Designing an antibody Fv against Rufibacter BamE

The target is BamE, an outer membrane protein assembly factor from Rufibacter, or possibly one domain of it. The site combines a strand and loop near the N-terminus, a helix bearing both charged and hydrophobic side chains, and a neighbouring nonpolar patch.

Target sequence: MADIRLQLVGLKEGDVRKLFGKPDTEELMERSQKIYIYFITPGPKCSPTPATQPGKKEALAIRLDALGNVREANVFVE

Starting Fv: VH: QVQLKQSGAELVRPGASVKLSCKASGYTFTLHFMNWLKKRPGQGLEWIARIFPESGSTYYNENFKDKATLTAEKSSSNVYMQLSSLTSEDSAVYFCARSEINTEKLYLIIMDVWGTGTTVTVSS VL: DIVMTQSQKFMSTSGGDRVSITCKTSQNVNSGIAWFQQKPGQSPKLLIYSASNRYTGVSDRFTGSGSGTEFIFTISYAQSEDLADYFCHQYAQPVLTFGAGTKLELK

Backbone model:
């Protein structure tokens, strides 16, 4: 997969919602920061990929600062 | 069918400003990044900045923060770059390039479509 | 900023041979590497993204490999239309950087 994560830095909260929709989870952080979490479905490439292990989820986590700017975006496994 | 059409060559004097344009067609203009790049002979490409036209959000290479200003006009599908306080170091070919975003698969195709380039010549 | 080093400024081909161009990065970029081709008087063209993915319409003679800090771009059977400048590029950080390029010439 191309590394979309680092190209998201500098976007606004509204841009993130326009691109990805409502986050699956919002976590409030200190100093009015937020984390938007978007769970990643199994890859839709030309060929199916093996399902992730039960109980594990890949997610895109987008950290927004107090002004609504994207400061980080990371992929992690729950 | 995706195309980026850039404005014509510019011959300008030192200290002046110039505004370059990049008109997009054949895709959803507002929902993909537009980048600007500089190419001088014998040197590698330099990335200047990108803009997300939906909101006008920008991200600049620190080396170009005081040189370049990006804007977008959604109604005409244009991205603009203004270069200020021109010097001979600014003489180059400038490209716009789109990066395609696929939100369903969470990937980006980096600079997959390029404009034809605009030559800026700064002469004394 | 991540420094991209293409140690080969020039490469020669007699046609039909295998050509490999290397790119080293000053930091780990995972798979955030692309390769571009540029012919004189033309815009760059994307060939490879995510280190090894061919862009749509790109010949299968072009391949990319590597991860981390060392990357290789290969032309399996060089042809006259492949005479061009080739640049590696990283997009593993918000600030984008390019290699200085490798010029493939006929010899």
């Amino acid at each position: 997969m191309a590394d979309i994560r680092l190209q998201l830095v500098g976007l606004k909260e509204g841009d993130v919602r326009k691109l990805f929709g409502k986050p699956d989870t919002e976590e409030l952080m200190e100093r009015s920061q937020k984390i938007y979490i978007y769970f990643i479905t199994p890859g839709p490439k030309c060929s199916p990929t093996p399902a992730t292990q039960p109980g594990k989820k890949e997610a895109l986590a987008i950290r927004l600062d107090a002004l609504g700017n994207v400061r980080e975006a990371n992929v992690f496994v729950e | 069918q995706v195309q980026l059409k850039q404005s014509g060559a510019e011959l300008v004097r030192p200290g002046a400003s110039v505004k370059l344009s990049c008109k997009a067609s054949g895709y959803t203009f507002t929902l993909h990044f537009m980048n600007w790049l500089k190419k001088r002979p014998g040197q590698g490409l330099e990335w200047i900045a990108r803009i997300f036209p939906e909101s006008g959000s920008t991200y600049y290479n620190e080396n170009f923060k005081d040189k370049a200003t990006l804007t977008a006009e959604k109604s005409s599908s244009n991205v603009y770059m203004q270069l200020s306080s021109l010097t001979s170091e600014d003489s180059a070919v400038y490209f716009c390039a789109r990066s395609e975003i696929n939100t369903e698969k969470l990937y980006l195709i980096i600079m997959d479509v390029w404009g034809t380039g605009t030559t800026v010549t700064v002469s004394s | 900023d991540i420094v991209m080093t293409q140690s080969q400024k020039f490469m020669s081909t007699s046609g039909g041979d295998r050509v490999s161009i290397t790119c080293k990065t000053s930091q780990n970029v995972n798979s955030g590497i692309a390769w571009f081709q540029q012919k004189p008087g033309q815009s760059p063209k994307l060939l490879i993204y995510s280190a090894s993915n061919r862009y749509t319409g790109v010949s299968d003679r072009f391949t990319g490999s590597g991860s981390g800090t060392e990357f290789i771009f290969t032309i399996s059977y060089a042809q006259s239309e492949d005479l061009a400048d080739y640049f590696c590029h990283q997009y593993a950080q918000p600030v984008l950087t390019f290699g200085a390029g490798t010029k493939l010439e006929l010899k």

Every structure and binding effect described here is computed, not measured. Antibody residues are marked HC for heavy chain or LC for light chain, and are numbered sequentially along each chain. Unmarked residues belong to BamE. Each design is made from the current lead, initially the starting Fv, and compared with it.

1. What happens with HC I101V, HC Y107R and LC P94V? Result: computed binding holds about level, and the current lead stays. The smaller HC V101 still packs against L19 and also meets I4. HC R107 gives up the tyrosine's contact with M1, while LC V94 keeps L6 but loses V9. These exchanges may roughly cancel.

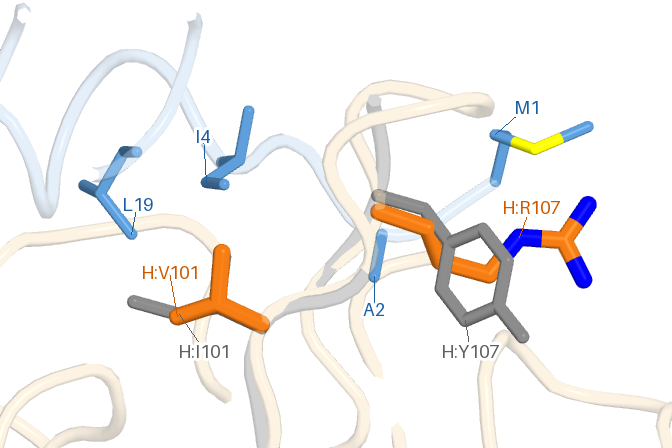
HC Y107R and HC I101V near target M1, A2, I4 and L19, with old side chains gray, new ones orange and target residues blue. Each close-up shows one of several predicted models, with close polar atoms joined by dashes; some don't hold up in repeat predictions, and the text doesn't count them.

2. How does the Fv fare with HC T103F, LC S50M and LC Y91R? Result: it is predicted to bind worse. HC F103 keeps L19 but loses F20, and HC I101 comes off L19. LC M50 lacks the hydroxyl that bonded to the A2 backbone, and LC R91 trades contacts with A2 and Q7 for a hydrogen bond to the D3 backbone. Thinner coverage of the helix is one plausible cost.

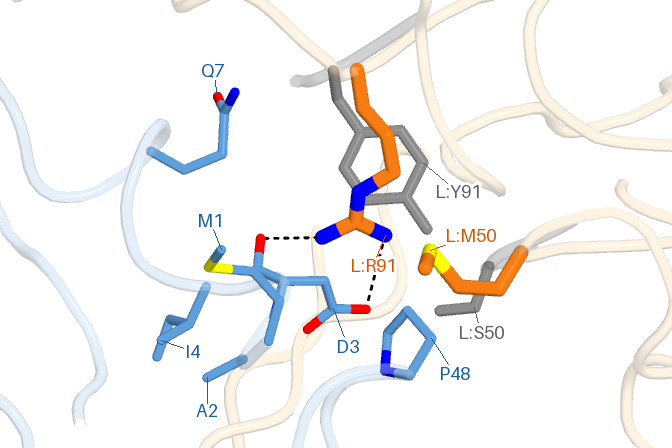
LC Y91R and LC S50M near target A2, D3 and Q7.

3. What should we expect from HC L31V, HC E54R and HC L108N? Result: computed binding goes down sharply. The new complex cannot be placed reliably, so we reason from the old one. HC E54 lay against K18, where arginine would bring like charges together. HC L108 packed against I4 and Q7, which the polar asparagine may cover poorly.

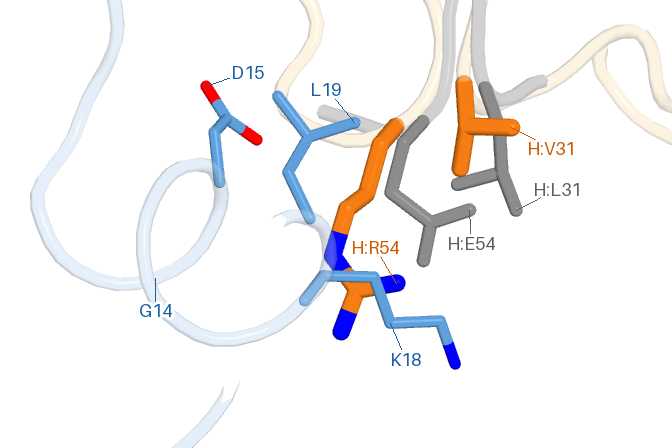
HC E54R and HC L31V overlaid on the earlier pose, near target D15, K18 and L19.

4. Where do HC L31F, HC Y59F and LC Y91H take us? Result: predicted binding is essentially unchanged, and the edits are not kept. HC F59 retains V9 and adds G10, suggesting that the ring matters more than its hydroxyl. HC F31 only grazes L19, as leucine did. LC H91 loosens its hold on A2 and Q7, perhaps offset by new hydrogen bonds from HC R50 to the Q7 and V9 backbones.

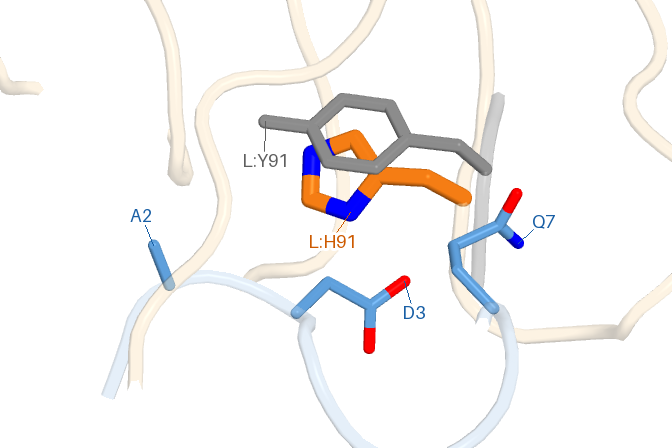
LC Y91H beside target A2, D3 and Q7.

5. What do HC R50L, LC S50I and LC A92H do together? Result: they are predicted to diminish binding. Leucine cannot supply the hydrogen bond that HC R50 made to Q7, and the LC Q93 backbone loses its bond to Q7 too. LC I50 replaces a hydrogen bond to A2 with packing against M1 and A2, while LC H92 makes little contact. The added packing apparently does not repay the polar losses.

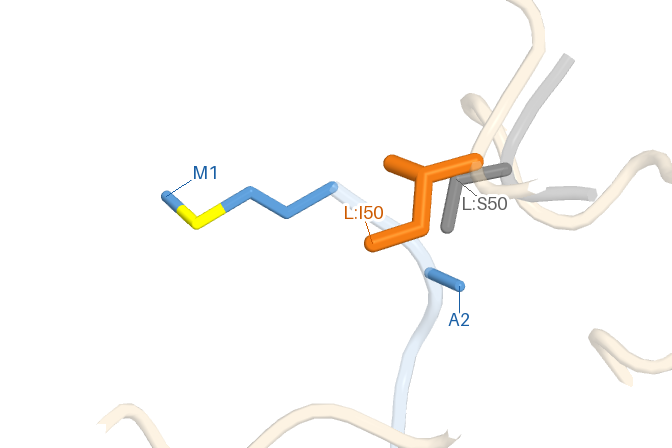
LC S50I beside target M1 and A2.

6. How about HC S55A, HC S57P and HC T103D? Result: this design is predicted to bind much worse, and its pose is uncertain. Both serines had hydrogen-bonded to D15, and neither replacement has a hydroxyl to offer. HC D103 would also put a charge against hydrophobic L19 and F20. Any of these could contribute.

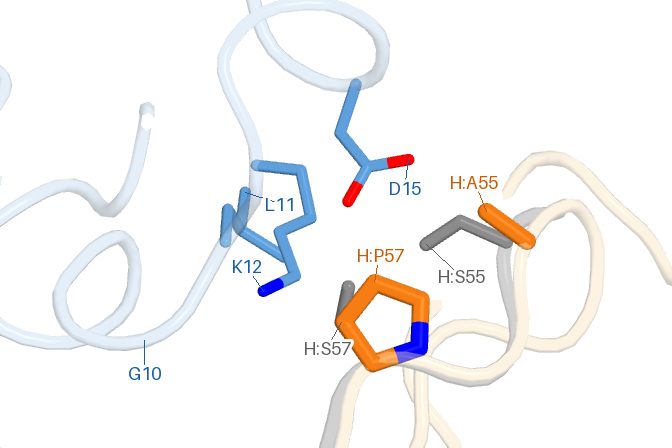
HC S57P and HC S55A overlaid on the earlier pose, near target L11, K12 and D15.

7. Do HC F52Y, HC S57N and HC K105R change the picture? Result: computed binding stays about the same, so the current lead stands. HC Y52 covers L11, D15 and L19 just as phenylalanine did. HC N57 bonds to the G10 backbone instead of D15, and HC R105 reaches G43, K45 and T49. Those gains may be balanced by HC R50 losing Q7 and HC Y59 losing V9.

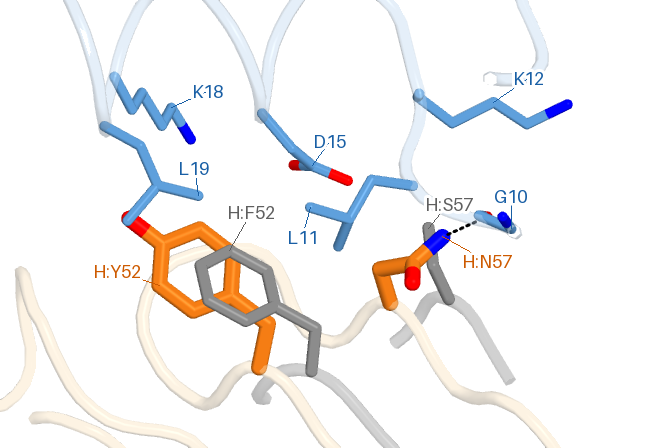
HC F52Y and HC S57N near target G10, L11, D15 and L19.

8. What follows from HC E54I, HC Y107W and HC I110L? Result: computed binding goes far down, with no dependable pose to inspect. Previously HC E54 met K18, HC Y107 met M1, and HC I110 had no consistent partner. As in design 3, removing the acid beside K18 is a suspect, but the edits cannot be separated.

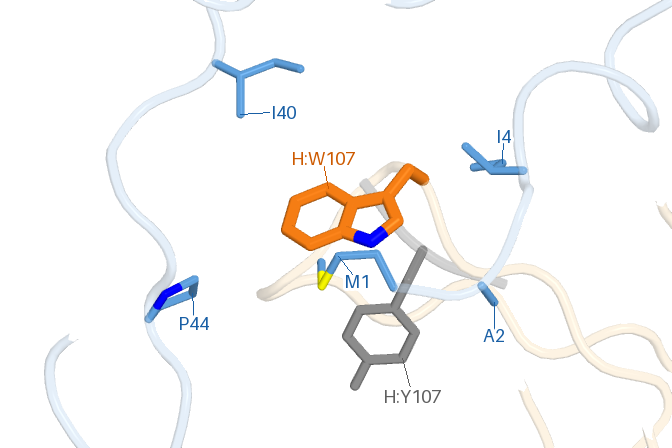
HC Y107W overlaid on the earlier pose, near target M1, I4, I40 and P44.

9. What happens with HC L108Q, HC M111L and LC N30Y? Result: computed binding goes up, and this becomes the current lead. Where leucine packed against I4 and Q7, HC Q108 lies against L6 and Q7 and hydrogen-bonds to the Q7 backbone. Glutamine's length and amide tip plausibly suit that exposed backbone. The pose also shifts, bringing HC L31 onto L19 and moving HC F33 from Q7 to L8 and G10. HC L111 has no lasting contact and LC Y30 merely brushes R5, though either could help indirectly.

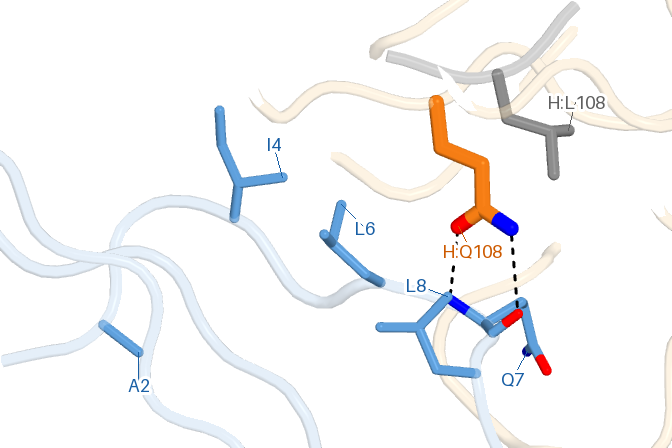
HC L108Q near target I4, L6, Q7 and L8.

10. What do we predict for HC F33A, HC S55R and LC Y49E? Result: they are predicted to diminish binding greatly, and no trustworthy pose emerges. Alanine removes the ring that covered L8, G10 and L11. Arginine could in principle pair with D15, but may be too long for the space HC S55 occupied. LC Y49, in the framework, had no stable contact to lose.

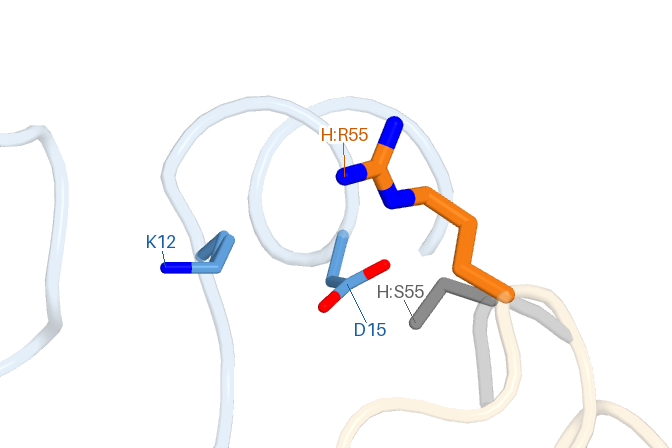
HC S55R overlaid on the earlier pose, near target K12 and D15.

11. And HC S55Y, LC Y30D and LC Y91L? Result: computed binding goes down. HC Y55 rests against G14 and D15 but forfeits the serine's hydrogen bond, and LC D30 loses the faint contact with R5. LC L91 still bonds to Q7 through its backbone, which makes the missing D15 bond a likelier cause.

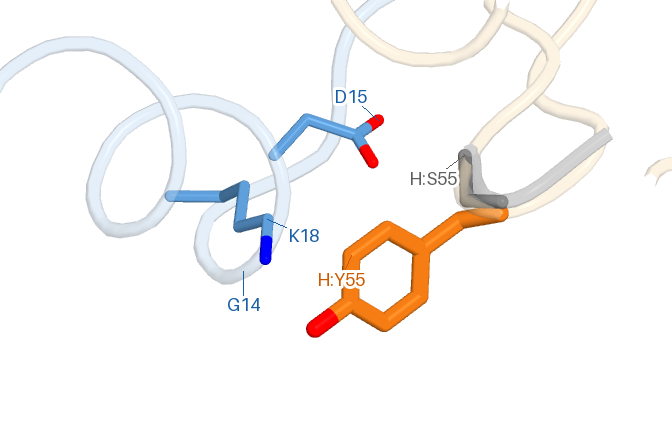
HC S55Y beside target G14, D15 and K18.

12. How do HC F33W, HC E54Q and HC I110R play out? Result: the design is predicted to bind worse. HC W33 keeps L11 and bonds to the Q7 backbone, but leaves L8 and G10. Neutral HC Q54 touches K18 without the glutamate's salt bridge, while HC R110 preserves packing against Q7. In the shifted pose, HC R50 loses its bonds to Q7 and V9, and HC S57 its bond to D15. These polar losses probably outweigh the new contacts.

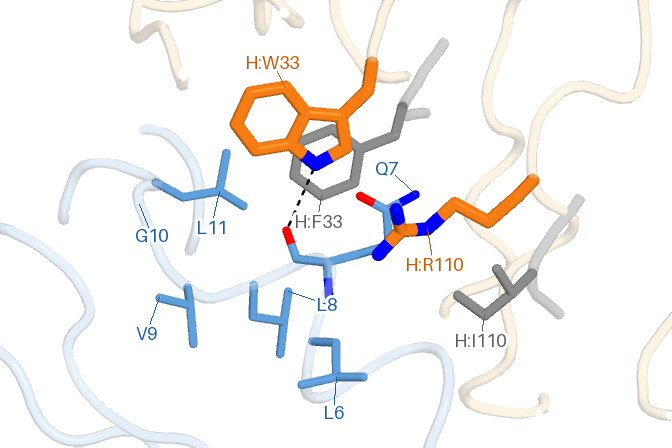
HC F33W and HC I110R near target Q7, L8, G10 and L11.

13. What comes of HC F33L, HC Y107D and LC Y91F? Result: they are predicted to boost binding, and all three pass into the current lead. The edited side chains hardly explain why. HC L33 makes less contact than the ring did, HC D107 only skims L6, and LC F91 keeps the same backbone bond to Q7. The gains appear elsewhere: HC R50 packs against Q7, HC Y59 reaches G10, and the LC A92 backbone bonds to R5. Smaller side chains may let their neighbours settle closer.

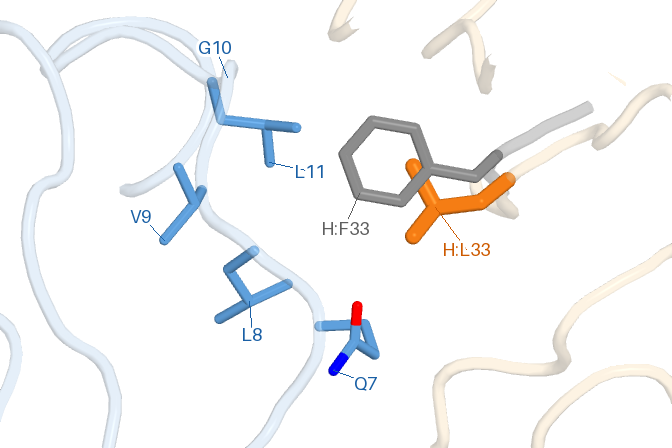
HC F33L near target Q7, L8, G10 and L11.

14. Where do HC S99T, HC L106P and LC Q93S leave us? Result: computed binding goes down. HC P106 retains F20, I40 and L60 but loses Y38. HC T99 gains a hydrogen bond to Q7, while LC S93 loses one. As the pose moves, HC T103 leaves L19 and HC Q108 leaves L6. Proline is compact and restricts the backbone, so it may fill the patch less well and reshape the loop.

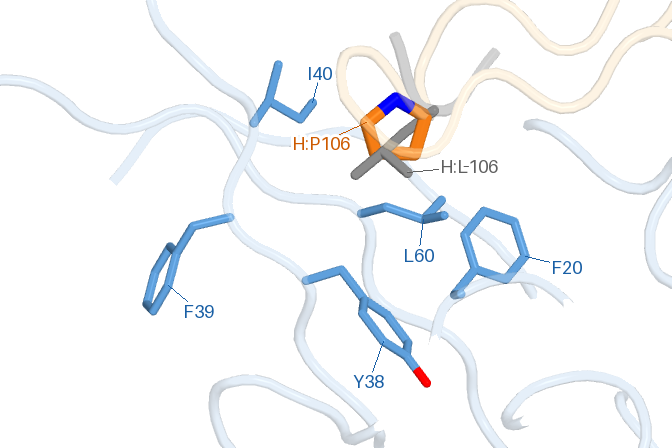
HC L106P near target F20, Y38, I40 and L60.

15. What if HC S99T and HC L106P come with LC S31N instead? Result: this Fv is also predicted to bind worse. The pose shifts, and HC P106 leaves the hydrophobic patch entirely, making a backbone bond to R5. HC Q108 loses L6 and its bond to the Q7 backbone, and neither HC T99 nor LC N31 holds a contact. The two shared edits are the likely burden, though neither is tested alone.

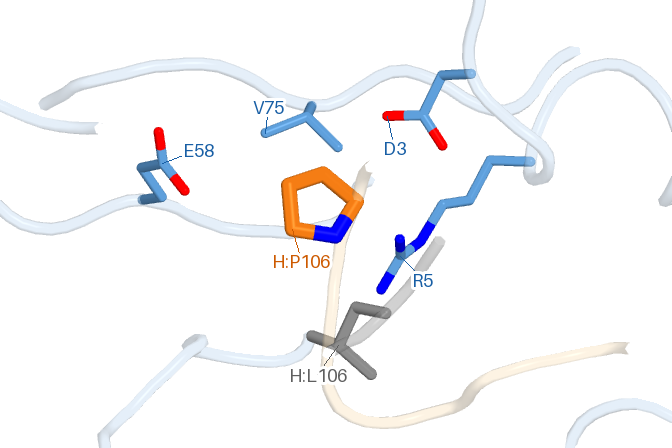
HC L106P near target D3, R5, E58 and V75, with the old binder overlaid on the new pose.

The best overall is design 13, which is predicted to bind much better than the starting Fv. It carries HC L108Q, HC M111L and LC N30Y from design 9, plus HC F33L, HC Y107D and LC Y91F.

Final Fv: VH: QVQLKQSGAELVRPGASVKLSCKASGYTFTLHLMNWLKKRPGQGLEWIARIFPESGSTYYNENFKDKATLTAEKSSSNVYMQLSSLTSEDSAVYFCARSEINTEKLDQIILDVWGTGTTVTVSS VL: DIVMTQSQKFMSTSGGDRVSITCKTSQNVYSGIAWFQQKPGQSPKLLIYSASNRYTGVSDRFTGSGSGTEFIFTISYAQSEDLADYFCHQFAQPVLTFGAGTKLELK

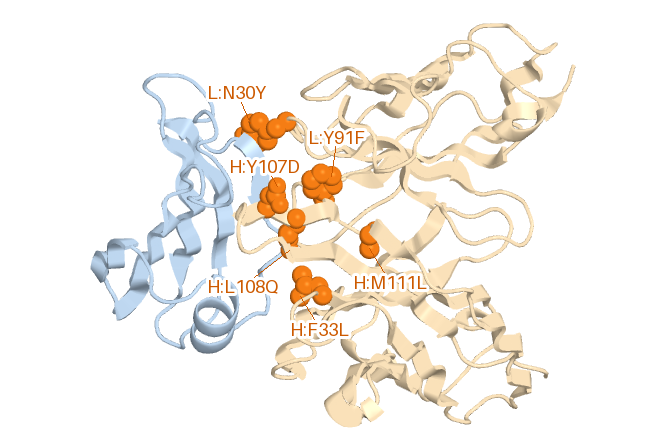
The final complex, with BamE pale blue, the Fv pale orange and side chains that differ from the start as orange spheres.

So what does BamE want from a binder? Because the edits come in groups, the preferences at single positions are inferences. Around Q7, the predictions favor hydrogen-bonding partners: arginine at HC 50, glutamine at HC 108, and the backbone of LC 91 and LC 93. Nearby, HC 33 does well with a medium-sized leucine, and an aromatic ring at HC 59 covers V9 and G10.

Along the helix, they favor small hydrogen-bond donors at HC 55 and HC 57 facing D15, an acid at HC 54 facing K18, and an aromatic ring at HC 52. Compact, uncharged side chains at HC 101 and HC 103 suit L19 and F20, while leucine at HC 106 fills the patch formed by F20, Y38, I40 and L60.

The predictions disfavor designs that remove the HC 54 acid or HC 50 arginine, put bulk at HC 55, place aspartate or phenylalanine at HC 103, take HC 33 to alanine or tryptophan, or pair proline at HC 106 with threonine at HC 99.